The target is a DUF1905 domain-containing protein from Bacteria, and the sequence shown may be one domain of it: MWFFVDIAGEAADQIADYAFMRRLEFGRARGFGSVKVMARVGESRWSTSVFPNGDGQWMLPVKAAIRRAEAIADGDLVRGELALI

The binder is a nanobody of 122 residues, whose starting sequence was: QVQLQESGGGLVQAGGSLRLSCAASGTIANALFAGWYRQAPGKERELVAGIYRSGSTEYADSVKGRFTISRDNAKNTVYLQMNSLKPEDTAVYYCAVLMLPSEDSDDYKDYWGQGTQVTVSS

Here is the predicted structure of the unmutated complex.
Amino acid sequence: MWFFVDIAGEAADQIADYAFMRRLEFGRARGFGSVKVMARVGESRWSTSVFPNGDGQWMLPVKAAIRRAEAIADGDLVRGELALI
Amino acid sequence: QVQLQESGGGLVQAGGSLRLSCAASGTIANALFAGWYRQAPGKERELVAGIYRSGSTEYADSVKGRFTISRDNAKNTVYLQMNSLKPEDTAVYYCAVLMLPSEDSDDYKDYWGQGTQVTVSS
């Protein structure tokens, strides 16, 4: 069972701007529009990707190991940081 | 692993319609994205239509209002209804699905069909 954190608002706009600029720089779209990130939630840091979910929204998959380590349940508000890479 | 098989391509006159089907060998209910891409000779593959996990859809500007993507999770099938076809729609059409293979994996996997030819004559 997959768990996703929805990314909206200003953070989603920044991700979208970054994805657009990378597309212009490299002259092509790749990875189904995904963006690689270093995610940080609590004490956990891991490399992953964020994925577009339509209408300017993005989502961050949070694997089971991270959910257990940070005690994240379905419906929780998750605070964290994303570094675009 | 998931295998994708396209069908429904062929030769059609301008103004005509075709419906492409993409049958998956396994469940695609939890796909992050499913879409149709096309590639004409000498050109790069381009997204034609896509449907996100949210159900939101996206279309290339050149096909908006003429093409409709849909998904039937019970049949593990993605459809592309193509109406008002034009010669510039001539291409090989590919189905693609993006999935996370397990909740323990950091890696997504993309699956592609072999393609189906659509030829629109004037």
């Amino acid at each position: 069972m997959w768990f996703f954190v929805d990314i909206a608002g200003e953070a989603a706009d920044q991700i979208a701007d970054y994805a657009f600029m990378r597309r212009l720089e490299f002259g092509r779209a790749r990875g189904f529009g995904s963006v690689k990130v270093m995610a940080r939630v609590g004490e956990s840091r891991w490399s992953t990707s964020v994925f577009p979910n339509g209408d300017g929204q993005w989502m961050l998959p949070v694997k089971a190991a991270i959910r257990r380590a940070e005690a994240i349940a379905d419906g929780d508000l998750v605070r964290g940081e994303l570094a675009l890479i | 692993q998931v295998q994708l098989q396209e069908s429904g391509g062929g030769l059609v006159q301008a103004g005509g319609s075709l419906r492409l089907s993409c049958a998956a060998s396994g469940t695609i209910a939890n796909a992050l994205f499913a879409g149709w891409y096309r590639q004409a000779p000498g050109k790069e593959r381009e997204l034609v239509a896509g449907i996100y996990r949210s159900g939101s859809t996206e279309y290339a500007d050149s096909v908006k209002g003429r093409f409709t993507i849909s998904r039937d999770n019970a049949k593990n099938t993605v459809y592309l209804q193509m109406n008002s076809l034009k010669p510039e729609d001539t291409a090989v059409y590919y189905c693609a699905v993006l999935m996370l293979p397990s909740e323990d994996s950091d890696d997504y996997k993309d699956y592609w069909g072999q393609g189906t030819q659509v030829t629109v004559s004037s």

Residues in both chains are numbered sequentially from the first one shown, so the nanobody numbers do not follow an antibody numbering scheme.

The site on the target combines strand residues, among them F4, T48, F51, P52, N53, M59 and P61, with loop residues such as W2, R30, G31, F32, D55 and K63. Much of it is greasy and aromatic, with polar and charged groups around it. In the starting design, L32 of CDR1 lay against target F4, F51 and M59. In CDR2, Y52 covered P52, N53 and G54, while S54 hydrogen-bonded to N53. CDR3 supplied L98 and Y108 against F51, L100 against W2, F4 and P61, and D106 in a salt bridge with K63. Every structure and every binding effect described here was computed; none was measured at the bench.

The first mutant carried three mutations to the starting design, L32Y in CDR1 with S54Q and D110E in CDR2 and CDR3. It was predicted to be a weaker binder than the parent, so the starting design was kept. Y32 still packed on target F51 and M59 and gained a side-chain hydrogen bond to the backbone of P52 and F51, but it lost F4. Q54 packed on N53 without either of the hydrogen bonds S54 had made there, while E110 stayed on F32 as D110 had. The loss may reflect poorer burial at 32, poorer hydrogen bonding at 54, or both; the three mutations were not separated.

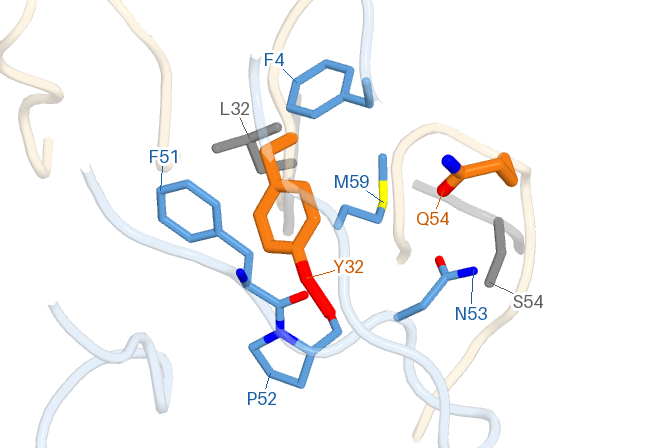
Binder mutations L32Y and S54Q beside target residues F4, F51, P52, N53 and M59, with the old side chains gray, the new ones orange and the target blue. Only one of the repeated predictions is pictured each time, with dashes for its possible hydrogen bonds; the discussion ignores those that don't recur across predictions.

The second mutant changed three CDR3 residues, L98Y, D104E and Y108L. Relative to the parent, this set was predicted to make the interaction with the target stronger, and it became the new parent. L98 had packed on target F32 and F51; Y98 kept only F32. L108 covered both of those phenylalanines, where Y108 had touched F51 alone. E104 formed a salt bridge with target R68, whereas D104 had made only marginal contact with K63 and A64. A nonpolar side chain at 108 and opposite charges at 104 both suit their surroundings, but the gain belongs to the set.

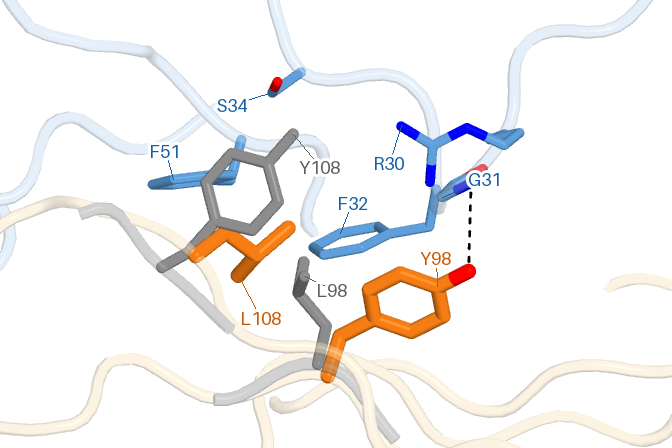
Binder mutations L98Y and Y108L near target residues R30, G31, F32, S34 and F51.

The next mutation, L32R, put a long, positively charged side chain in place of the CDR1 leucine. The model estimated that it diminished binding greatly, and the parent was retained. L32 had by now been packing on target F4, F32, F51 and M59. R32 could not be placed with confidence, so its contacts cannot be read. The likely reason is that a charged group is costly to bury among such nonpolar neighbors.

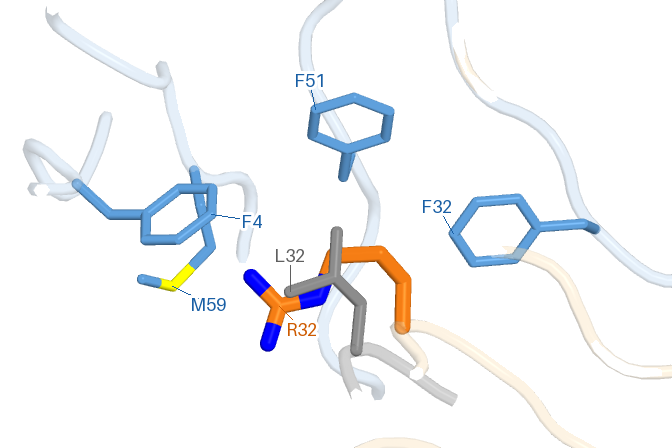
Binder mutation L32R beside target residues F4, F32, F51 and M59.

In CDR3, D106T replaced an acidic side chain with a small, uncharged one. The mutation was predicted to be a likely improvement, and the mutant became the parent. D106 had hydrogen-bonded to target T48 and packed on it; T106 packed instead on W2, F51 and P61. Threonine carries a methyl group and no charge, which probably suits these greasy residues better. The gain came even though binder E103 lost its salt bridge with target R67.

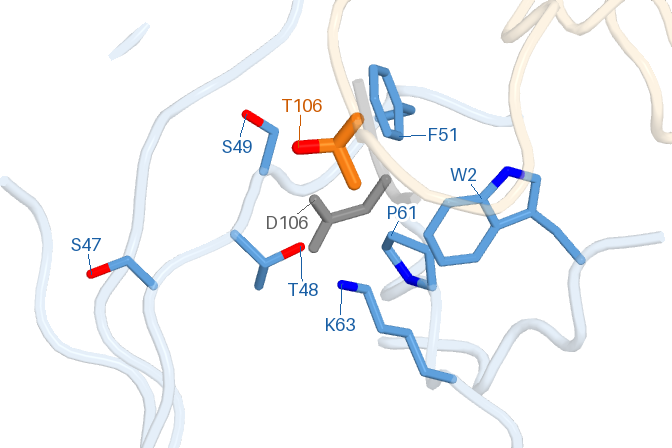
Binder mutation D106T among target residues W2, S47, T48, S49, F51, P61 and K63.

A mutant carrying Y98I, which exchanged an aromatic CDR3 side chain for an aliphatic one, was predicted to underperform the parent in binding the target. The parent stayed in place. Both Y98 and I98 packed on target F32, so the list of contacts at this position did not change; nearby, T106 lost its contact with P61. A plausible reason is that the flat ring of tyrosine covers the phenylalanine more fully than isoleucine can.

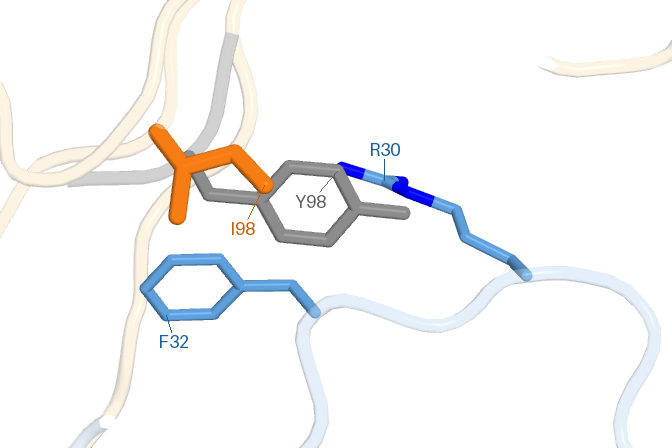
Binder mutation Y98I facing target residues R30 and F32.

Three mutations then came together: L32P in CDR1, Y52T in CDR2 and E103R in CDR3. This mutant was predicted to be a far weaker binder than the parent, and it was not carried forward. L32 had filled the pocket formed by target F4, F32, F51 and M59, Y52 had covered F32, P52, N53 and G54, and E103 had hydrogen-bonded to the backbone of M1. None of the three replacements was positioned with confidence. Loss of nonpolar and aromatic surface is a reasonable suspicion, but the damage cannot be assigned to any one mutation.

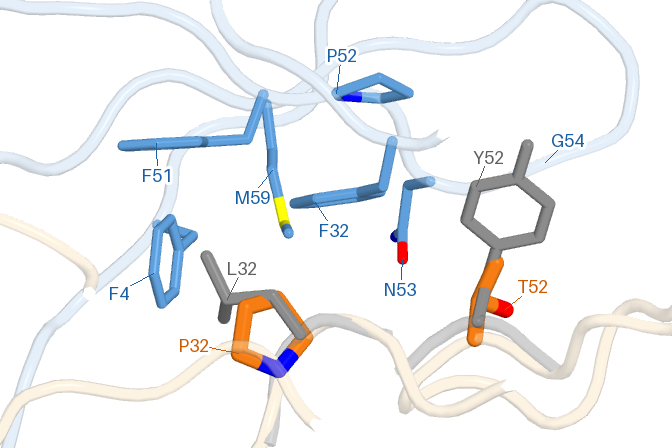
Binder mutations L32P and Y52T, laid onto the earlier design's pose, near target residues F4, F32, F51, P52, N53, G54 and M59.

L32H tested a polar ring at the CDR1 position. Relative to the parent, it was predicted to make the interaction with the target much weaker, and the parent was kept. H32 packed on target F32, N53 and M59 and hydrogen-bonded to the backbone of P52, but it gave up F4 and F51. The binder also shifted, and R53 lost its contacts with F4 and M59. One new hydrogen bond probably did not repay a polar group for leaving a greasy pocket.

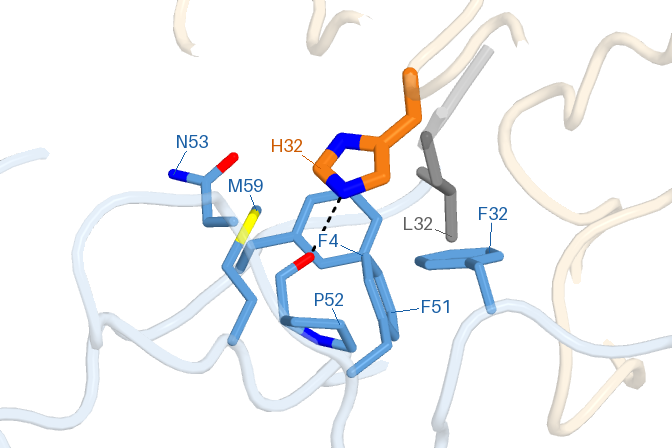
Binder mutation L32H near target residues F4, F32, F51, P52, N53 and M59.

L32F kept the position nonpolar but made it larger and aromatic. The model estimated that this, too, diminished binding greatly, and the parent remained. F32 of the binder touched the same four target residues as L32: F4, F32, F51 and M59. The binder nevertheless shifted, and T106 lost W2 and P61. The extra bulk of the ring may have forced that movement.

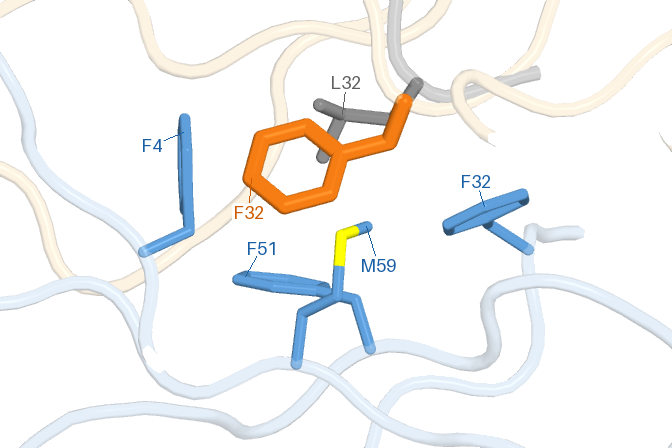
Binder mutation L32F against target residues F4, F32, F51 and M59.

S105T added a single methyl group in CDR3. It was predicted to be a likely wash, about equal to the parent, which was therefore left unchanged. Serine and threonine alike made only glancing contact with target W2, so a small change here had little to act on.

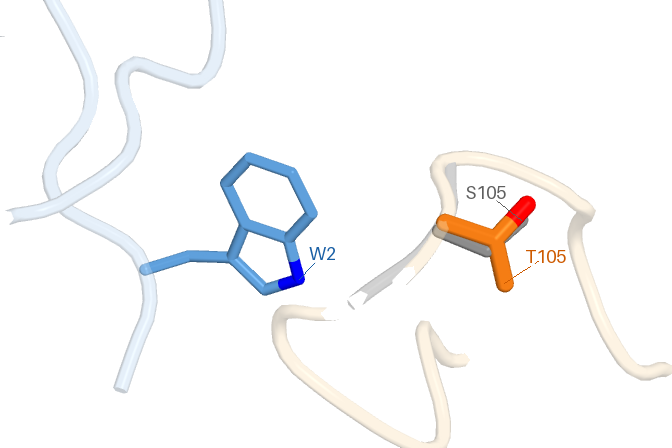
Binder mutation S105T beside target residue W2.

A mutant carrying E58K, which reversed the charge of a CDR2 side chain, was predicted to outperform the parent, and it became the new parent. E58 had made no steady contact with the target. K58 packed on target G31 and hydrogen-bonded to its backbone. Nearby, Y37 gained a hydrogen bond to the backbone of R30, and L108 reached G33. The gain probably came from putting an idle side chain to work.

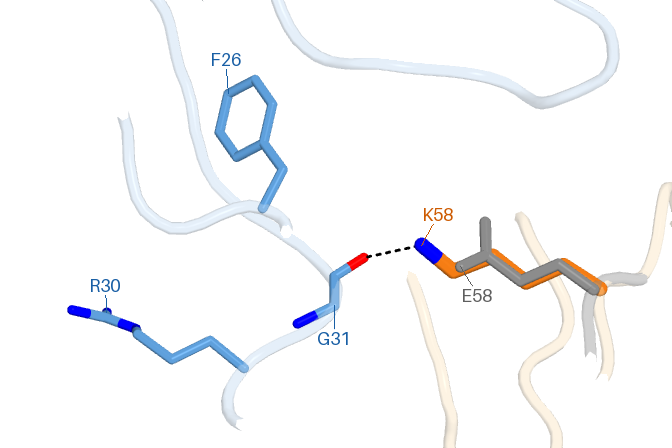
Binder mutation E58K near target residues F26, R30 and G31.

Y98D placed a negative charge where the CDR3 tyrosine had been. The mutant was predicted to be a weaker binder than the parent, and the parent was retained. D98 still touched target F32 and gained a salt bridge with R30, an apparently favorable exchange. The aromatic surface lost against F32 was probably worth more than the new charge pair, which agrees with the result for Y98I.

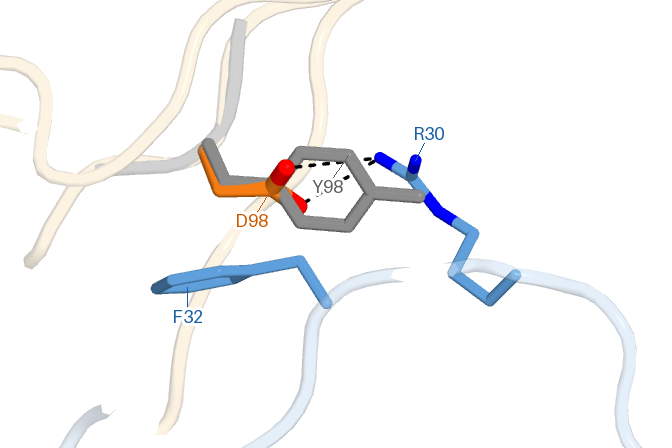
Binder mutation Y98D facing target residues R30 and F32.

L32M kept the CDR1 side chain nonpolar but made it longer and unbranched. Relative to the parent, it was predicted to make the interaction with the target much weaker, so the parent stood. M32 held target F4 and F51 but lost F32 and M59, while T106 exchanged W2 and P61 for T48. Methionine is greasy enough for the site, so its different shape is the likelier problem.

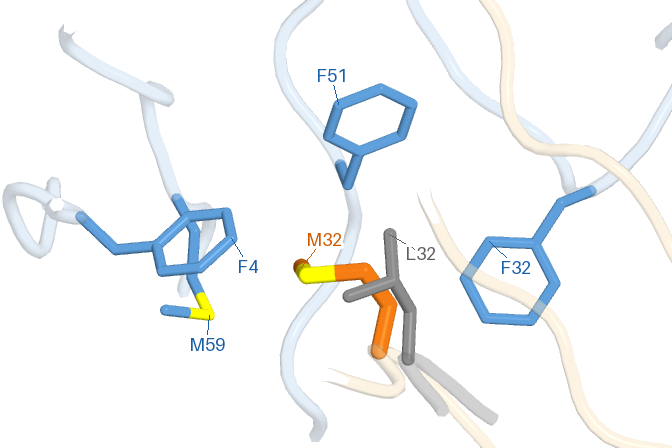
Binder mutation L32M against target residues F4, F32, F51 and M59.

R53Y exchanged a charged CDR2 side chain for an aromatic one. The model estimated that it diminished binding greatly, and the parent was kept. Both R53 and Y53 packed on target F4 and M59, so the contacts at this position do not explain the result. Elsewhere, Y37 lost its contacts with R30, and K58 lost its hydrogen bond to G31. These losses may have contributed, although E103 regained a salt bridge with R67.

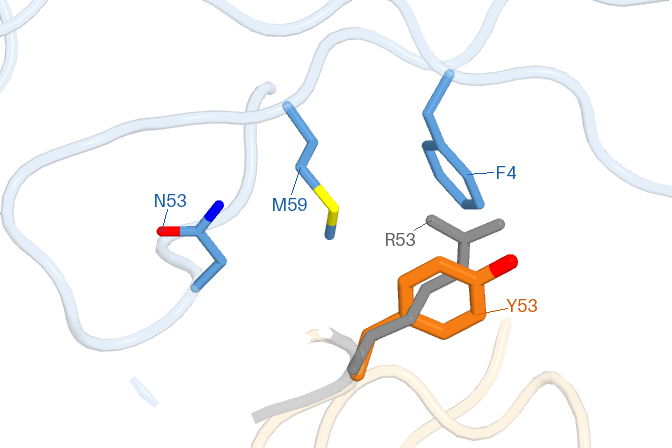
Binder mutation R53Y near target residues F4, N53 and M59.

Y52L replaced a CDR2 tyrosine with a smaller, nonaromatic side chain. It was predicted to be a likely setback, and a large one, so the parent was unchanged. Y52 had packed on target F32, P52, N53 and G54, whereas L52 was not placed with confidence. Leucine is nonpolar, so greasiness alone was evidently not sufficient; the broad ring was probably what mattered.

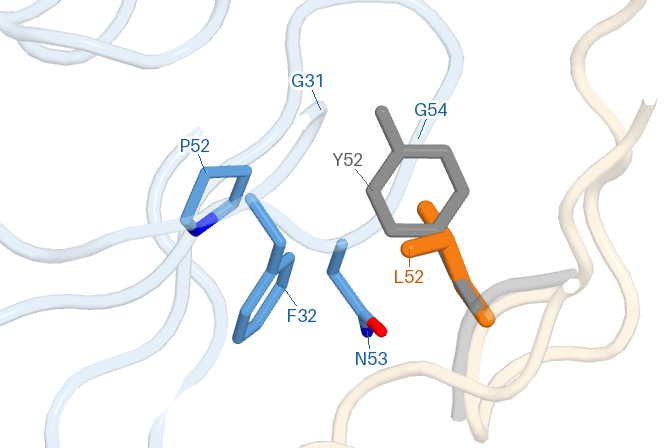
Binder mutation Y52L, laid onto the earlier design's pose, near target residues G31, F32, P52, N53 and G54.

A mutant carrying T106D, which restored the original acidic residue in CDR3, was predicted to underperform the parent. The parent was retained. D106 returned to its hydrogen bond with target T48 and gave up W2, F51 and P61. This mirrored the earlier D106T result and again suggests that a charge is poorly suited to these nonpolar neighbors.

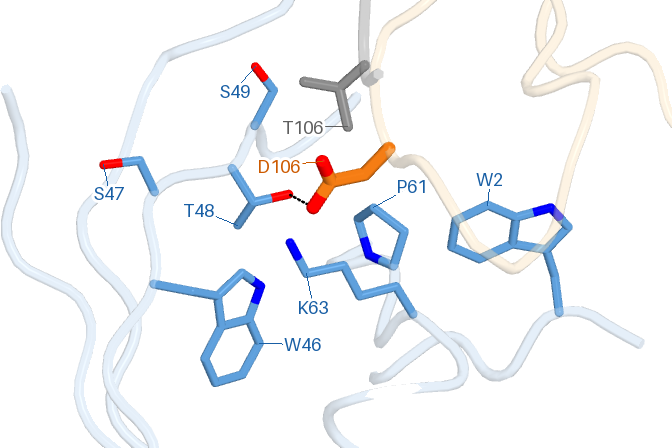
Binder mutation T106D among target residues W2, W46, S47, T48, S49, P61 and K63.

Three more mutations were then combined: S54D in CDR2 with L100G and S102N in CDR3. This mutant was predicted to be a far weaker binder than the parent, and it was set aside. D54 lost both hydrogen bonds to target N53 and sat close to the like-charged D55. G100 lost nearly all of the packing that L100 had made on W2 and F51, and N102 lost the backbone hydrogen bond to W2. The binder also shifted. Any of these changes could have contributed, and this mutant alone cannot rank them.

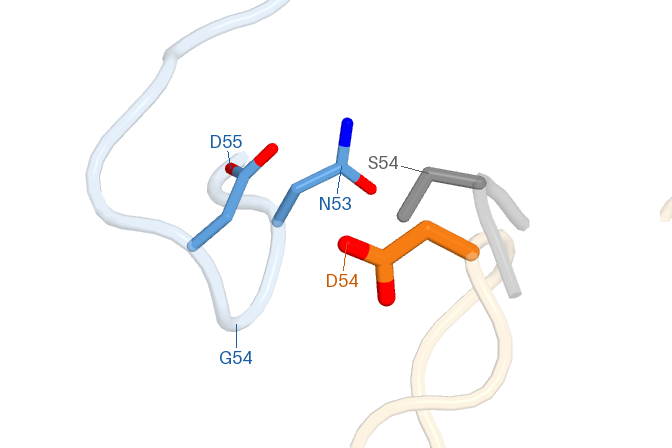
Binder mutation S54D beside target residues N53, G54 and D55.

S54D was also made alone. Relative to the parent, it was predicted to make the interaction with the target much weaker, and the parent was kept. D54 still packed on target N53 but again lost both hydrogen bonds and lay near D55, whose negative charge probably repelled it. This mutation was therefore enough for a large predicted loss by itself, though the result does not show that L100G or S102N was harmless.

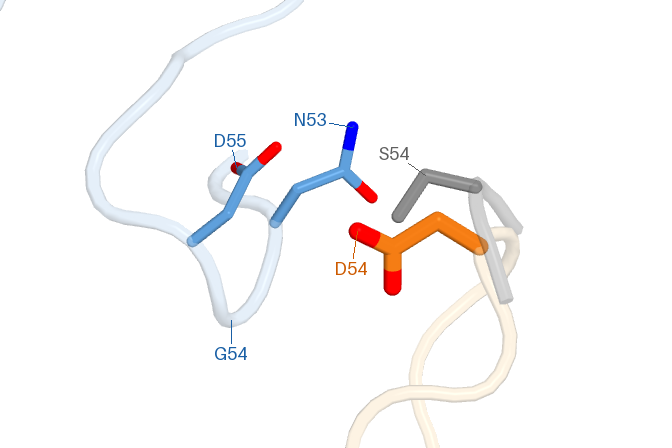
Single binder mutation S54D beside target residues N53, G54 and D55.

The best design was thus the parent carrying L98Y, D104E, Y108L, D106T and E58K, predicted to bind far better than the starting design: QVQLQESGGGLVQAGGSLRLSCAASGTIANALFAGWYRQAPGKERELVAGIYRSGSTKYADSVKGRFTISRDNAKNTVYLQMNSLKPEDTAVYYCAVYMLPSEESTDLKDYWGQGTQVTVSS

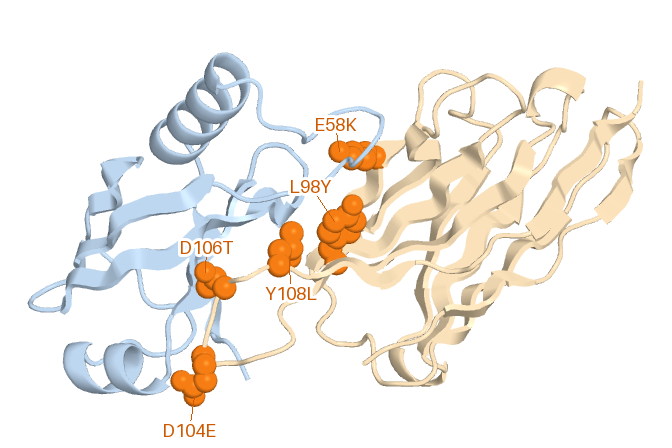
The whole final complex, with the target pale blue, the binder pale orange and the side chains that differ from the start shown as orange spheres.

Taken together, the predictions favor a binder that meets this target's greasy center with side chains of the right shape as well as the right polarity. Position 32 wants leucine, set among F4, F32, F51 and M59: arginine, histidine, phenylalanine and methionine each cost a great deal when tested alone. Position 52 wants the broad ring of tyrosine over F32, P52, N53 and G54. Position 54 wants a small serine that can hydrogen-bond to N53, and a negative charge beside D55 should be avoided. R53 is best kept, although its contacts do not show why.

In CDR3, tyrosine at 98 was favored over isoleucine and aspartate against F32, and threonine at 106 was favored over aspartate near W2, F51 and P61. Lysine at 58 is favored for its reach to G31. Leucine at 108 and glutamate at 104 look suitable, but they arrived together with Y98, so their separate worth is unknown. L100, S102 and E103 also make contacts worth preserving, though they were changed only in combination. A new hydrogen bond or salt bridge is no guarantee of a gain if it costs well-fitted nonpolar or aromatic contact.